# Side-chain substitutions in a minibinder against a Mycobacteriales toxin

The target was a toxin from Mycobacteriales, or possibly one domain of it. The site considered here included strand residues Arg36, Lys54, Met60 to Lys63 and Met84, loop residues such as Leu38, Asp39, Leu58, Ala85 and Lys116, and the helical Leu119.

Target sequence: MGHIEATRDLSAAPEELWAIISDPQTWDKWFTVHDRWLDQPPATLTPGARLTAKIVMLNMANKIEWTVKAVDAPTALALGGTGMAGVKADFTFTIQPSGAGSTFTVSGDFEGALVKGALAKAVEKDGLRQLDKTLSQLDELASAAV

Starting binder: SNLTPAERAALIAKLKQDIAHQKELIQADESKMQMVRDSPDPDSPDNQALLRAFHASKVRTEAELAETKARLAALQ

Predicted structure:
Amino acid sequence: MGHIEATRDLSAAPEELWAIISDPQTWDKWFTVHDRWLDQPPATLTPGARLTAKIVMLNMANKIEWTVKAVDAPTALALGGTGMAGVKADFTFTIQPSGAGSTFTVSGDFEGALVKGALAKAVEKDGLRQLDKTLSQLDELASAAV
Amino acid sequence: SNLTPAERAALIAKLKQDIAHQKELIQADESKMQMVRDSPDPDSPDNQALLRAFHASKVRTEAELAETKARLAALQ
Repeated sequence: MGHIEATRDLSAAPEELWAIISDPQTWDKWFTVHDRWLDQPPATLTPGARLTAKIVMLNMANKIEWTVKAVDAPTALALGGTGMAGVKADFTFTIQPSGAGSTFTVSGDFEGALVKGALAKAVEKDGLRQLDKTLSQLDELASAAV
Repeated sequence: SNLTPAERAALIAKLKQDIAHQKELIQADESKMQMVRDSPDPDSPDNQALLRAFHASKVRTEAELAETKARLAALQ
């Protein structure tokens, strides 16, 4: 099983970050692995909801079906995803108050051929790079909201 | 049609961008398949699953590319 994780202190308050990550319409602006929704996502994420997306990782376009595992506003969002070749990807986003801002953590757990085959190290390295970029884009988006 | 000149121009630009992206994804899938073929154990079940996944991705993107090209041609 592969595991990636990134944590960053952000100046935005927890509720501001939650308003962004809980809205599927924003994901192309901060979640860098996300390319587009393949069906219309719900306006509100609820446990058990299924969403279908095109994601790009290591320049590989894939269809993924997300299932919302948990929604604990404004603190946590957990997703389970399944894609081609038996790839499973679980993502957890957590937001904790930190002074006037927040500590934001994103983690991913992966199973399947992409984490066992010849490209496993490259996928892990790309995943860590993507999480760093995701946190930077989230920070920029939340800061622009004034 | 109901497209304004500005809307049509924007759609044409988007379709051209989609074509460029699709060509890059096809090239990337070919390169990734070659990396797996050049690895120490390309016949392993895990590596064979990777090769099948990259090939399927390439075929899907080639179909999308053909469709995008057809849409662009219809607007020009």

The binder was a helical protein of 76 residues, which initially could not be placed reliably on the target. Each mutant was made from, and compared with, the best design so far, termed the incumbent. All structures and binding effects were model predictions, and experiments might show otherwise.

## N47H

Replacing Asn47 in the binder's second helix with histidine weakened predicted binding. Neither version had a dependable placement, so contacts could not explain the difference.

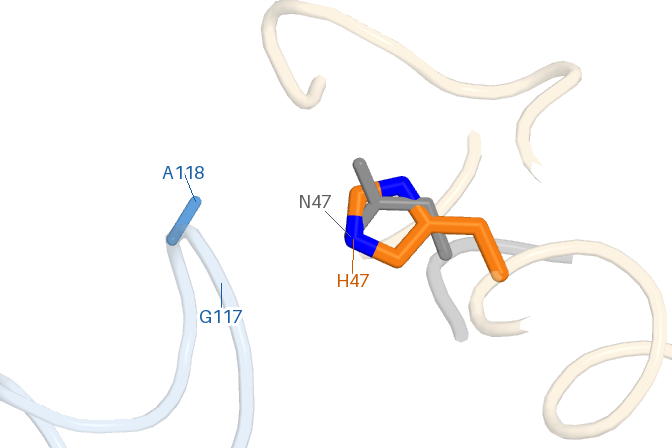
N47H near target Gly117 and Ala118, with the old side chain gray, the new one orange and target residues blue. The close-ups each come from a single predicted structure, whose polar contacts are dashed; a bond that most other predictions lack is treated as absent in the text.

## A53V

A53V, also in helix 2, was disfavored by the calculation. Valine added branched bulk close to the backbone, but the binding mode remained uncertain and no clash could be assigned.

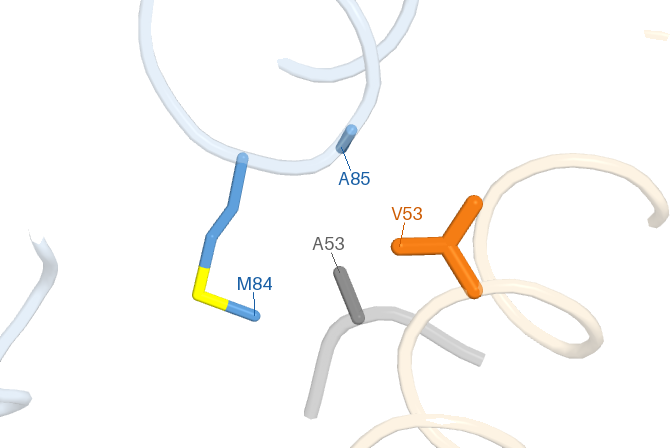
A53V beside target Met84 and Ala85.

## A28G

With A28G, in helix 1, predicted binding was essentially unchanged. The mutant could be placed on the target, although Gly28 only grazed target Met60 and Ala61. The starting design remained the incumbent.

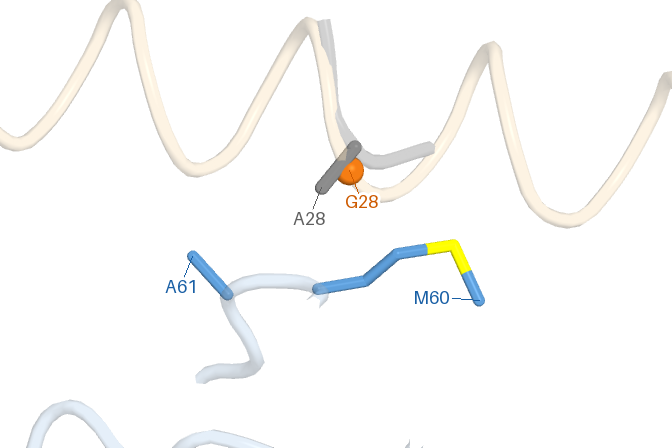
A28G near target Met60 and Ala61, with the old binder superimposed on the new pose.

## A53M

The modelled interaction became weaker with A53M, and the placement was still unresolved. Since both flexible methionine and branched valine fared worse than alanine, position 53 may have had little room.

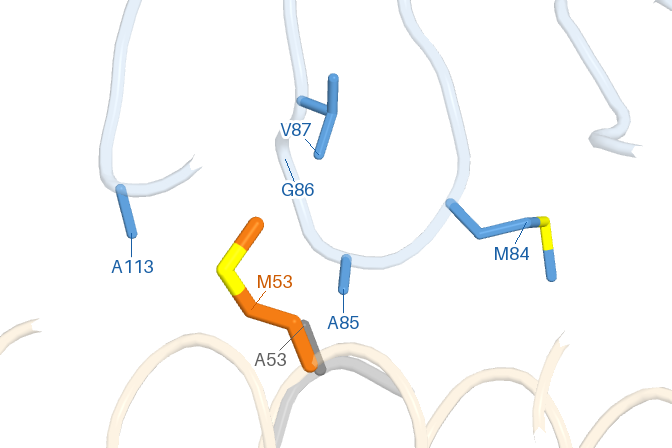
A53M near target Met84 to Val87 and Ala113, with the old binder superimposed on the new pose.

## V36L

Lengthening Val36 of helix 1 to leucine gave weaker predicted binding. Leucine generally suits helices better than valine, but without a trustworthy complex the cause of the loss was unclear.

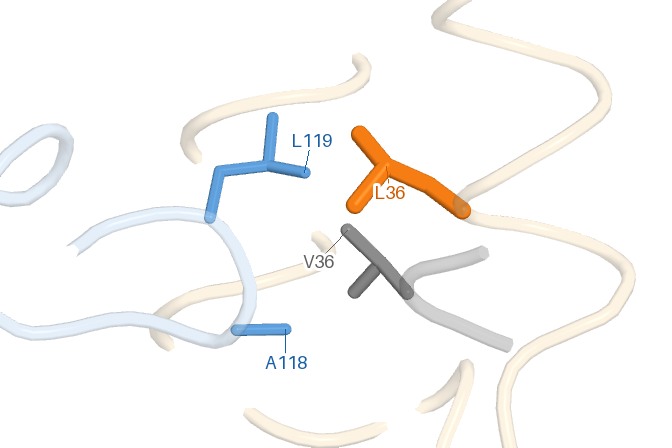
V36L beside target Ala118 and Leu119.

## S39L

The calculation disfavored S39L, in the loop between the binder's helices. A small polar side chain became a larger hydrophobic one, with no reliable contacts to interpret before or after.

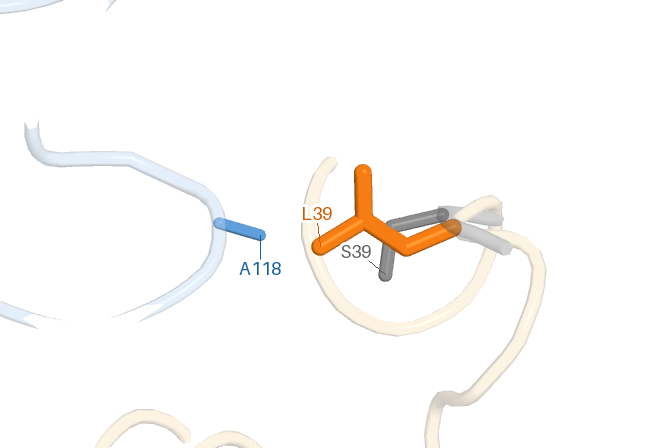
S39L near target Ala118, with the old binder superimposed on the new pose.

## S57E

S57E, in helix 2, strengthened predicted binding and became the incumbent. The binder now adopted a defined position, with Glu57 resting against target Met84 and hydrogen-bonding to the backbone of Ala85 and Gly86. Exposed loop backbone offers polar partners, and engaging them plausibly helped anchor the helix.

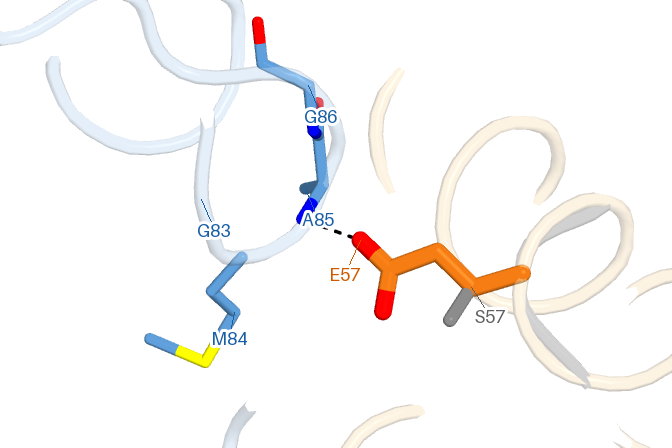
S57E at target Gly83 to Gly86, with the old binder superimposed on the new pose.

## Q17E

Predicted binding was stronger again with Q17E, which was carried forward. Gln17, in helix 1, had merely lain against target Arg36, whereas the similarly sized but charged glutamate formed a salt bridge with it.

Binder Glu24 and Ala28 also gained contact with target Ala61, and binder Met35 with Met60, while binder His21 and Lys32 left target Lys54 and Leu119, respectively. The benefit may therefore have reflected both charge pairing and a resettled helix.

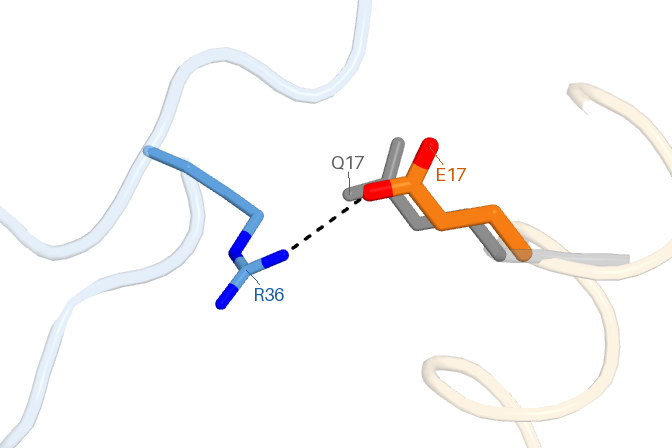
Q17E opposite target Arg36.

## E24Q

E24Q made the modelled interaction much weaker. Glu24, in helix 1, had formed a salt bridge with target Lys54 and touched Ala61; glutamine kept only a hydrogen bond to the lysine. Binder His21 also lost target Leu38, and binder Leu50 lost Leu119. As the side chain's size hardly changed, the missing charge was the likeliest cause.

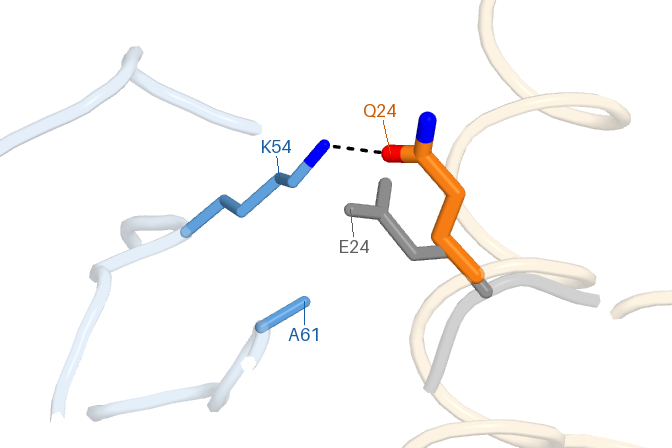
E24Q beside target Lys54 and Ala61.

## E24K

Reversing the charge with E24K was strongly disfavored by the calculation. The salt bridge to target Lys54 gave way to a complex that could no longer be modelled with confidence, consistent with a need for an acid here.

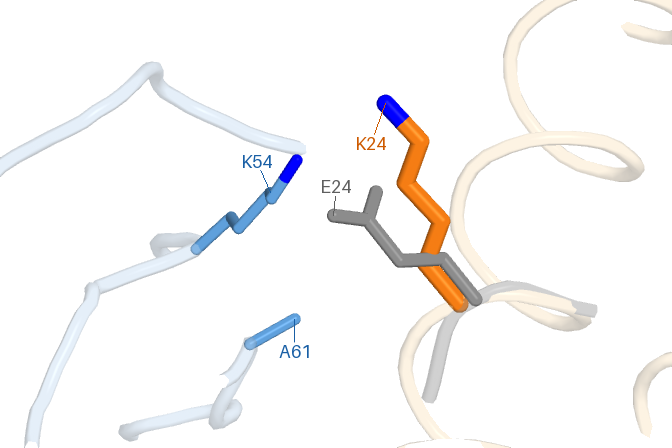
E24K near target Lys54 and Ala61, with the mutant superimposed on the earlier design's pose.

## L25F

L25F, in helix 1, made predicted binding far stronger and was retained. Leucine had contacted target Ala61, Asn62 and Lys63; phenylalanine kept these and reached Leu38 and Lys54 as well. The broad ring probably covered more of the nonpolar surface offered by Leu38 and the lysines' hydrocarbon stems.

Elsewhere, binder Lys14 gained a salt bridge with target Asp39 and a hydrogen bond to the Leu38 backbone. Binder Lys32 regained target Leu119, while binder Ala28 left Ala61.

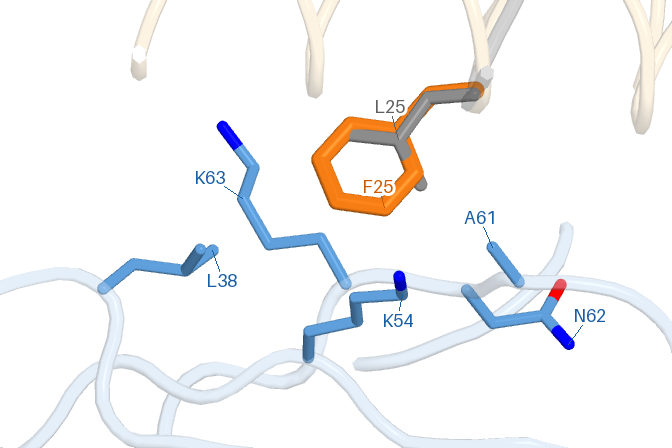
L25F among target Leu38, Lys54, Ala61, Asn62 and Lys63.

## K32R

K32R, in helix 1, left the modelled interaction about the same and was not adopted. Like lysine, arginine lay against target Met60, Met84 and Leu119 and hydrogen-bonded to Asn62. Its additional bond to the Ala61 backbone brought no evident benefit.

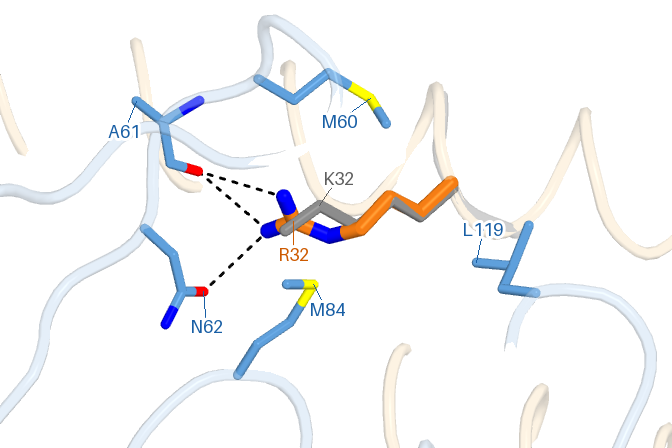
K32R among target Met60, Ala61, Asn62, Met84 and Leu119.

## E24R

Predicted binding was far weaker with E24R. Arginine put a positive charge close to target Lys54, replacing the salt bridge with probable repulsion. Binder Lys14 lost its bond to the target's Leu38 backbone, although binder Asn47 gained contact with Gly117. All the replacements of Glu24 thus pointed to the value of its negative charge.

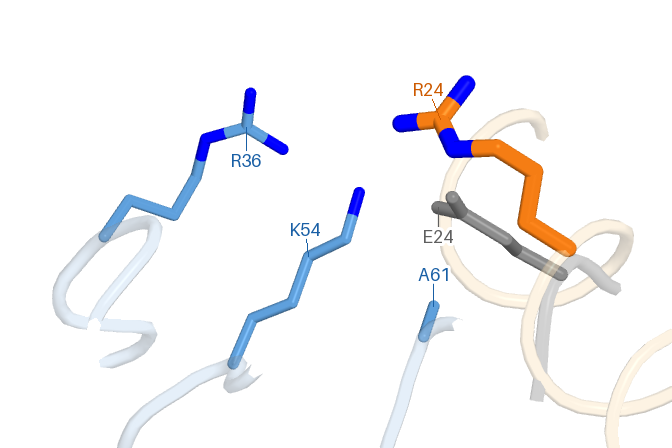
E24R near target Arg36, Lys54 and Ala61.

## D46E

The calculation was largely indifferent to D46E, in helix 2. Both acids leaned against target Lys116 and the extra length produced no new contact, so Asp46 stayed.

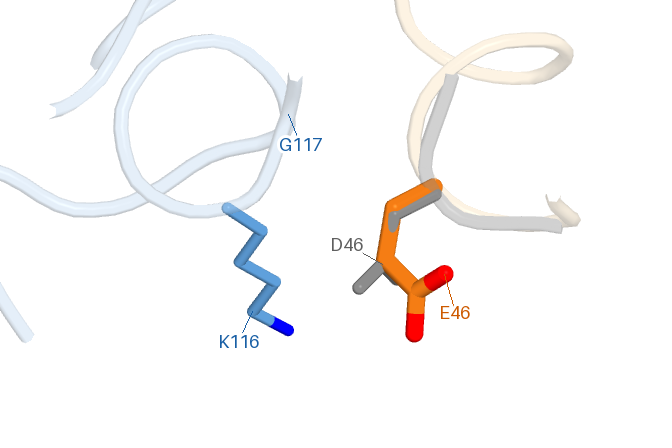
D46E beside target Lys116 and Gly117.

## K32F

With K32F the modelled interaction became stronger, and this mutant took over as the incumbent. Phenylalanine gave up the lysine's hydrogen bond to target Asn62, kept Met60, Met84 and Leu119, and added Leu58. Binder Ala28 and Ser31 also came against target Met60. Together with the neutral arginine result, this suggested that the patch valued hydrophobic coverage above hydrogen bonding.

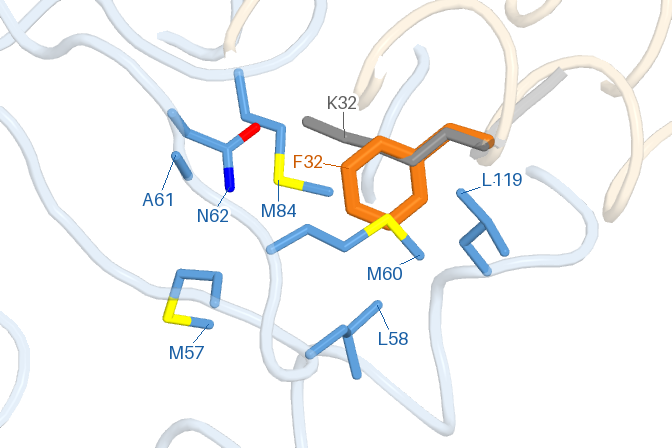
K32F among target Met57, Leu58, Met60, Ala61, Asn62, Met84 and Leu119.

## F25Y

Adding a ring hydroxyl through F25Y weakened predicted binding. Tyrosine kept target Lys54 and Ala61 to Lys63 but lost Leu38, which leucine had also failed to reach. The hydroxyl may have suited that nonpolar neighbor poorly. The salt bridge from binder Glu17 to target Arg36, which had lapsed in the incumbent, returned without making up the loss.

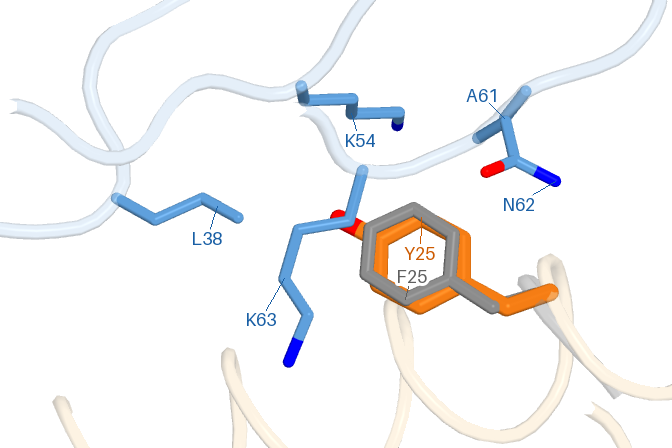
F25Y among target Leu38, Lys54, Ala61, Asn62 and Lys63.

## E57T

E57T made little difference to predicted binding, and Glu57 was kept. Both residues hydrogen-bonded to the backbone of target Ala85, and in the mutant binder Phe54 gained contact with Leu114. A negative charge thus seemed dispensable by this stage. Why the original serine, which also carries a hydroxyl, had fared worse than glutamate remained uncertain.

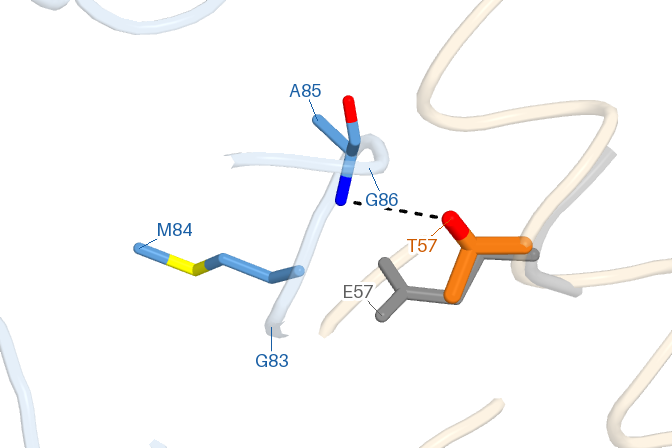
E57T at target Gly83 to Gly86.

## The resulting design

The best design overall was Q17E+L25F+K32F+S57E. Its predicted binding was far stronger than that of the starting binder, and its interface was modelled with confidence.

Final sequence: SNLTPAERAALIAKLKEDIAHQKEFIQADESFMQMVRDSPDPDSPDNQALLRAFHAEKVRTEAELAETKARLAALQ

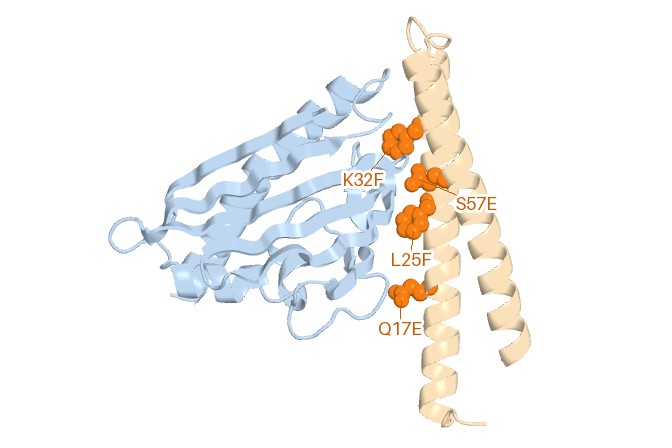
The whole final complex, with the target pale blue, the binder pale orange and side chains that differ from the start as orange spheres.

## What the target asked of a binder

On helix 1, the predictions favored an acid at position 24, facing target Lys54, and phenylalanines at 25 and 32. Phe25 spanned target Leu38, Lys54 and Ala61 to Lys63, while Phe32 met the hydrophobic patch of Leu58, Met60, Met84 and Leu119. Glutamate was also favored at 17, although its bridge to target Arg36 was absent from the final model. On helix 2, position 57 accepted glutamate or threonine, each bonding to the target's Ala85 backbone, and position 46 accepted either acid.

Several supporting positions were never varied, so their preferences remained untested. Binder Lys14 and Glu64 paired with target Asp39 and Lys63, respectively, and binder His21 lay against Arg36, Leu38 and Lys54. Binder Met35, Leu50 and Phe54 gathered around target Leu119.

The predictions argued most strongly against glutamine or a basic residue at 24, and also preferred to avoid tyrosine at 25 and a positive side chain at 32 where phenylalanine could serve. More tentatively, since these were tried before the binder had a settled position, they disfavored enlarging Ala53, leucine at 36 or 39, and histidine at 47.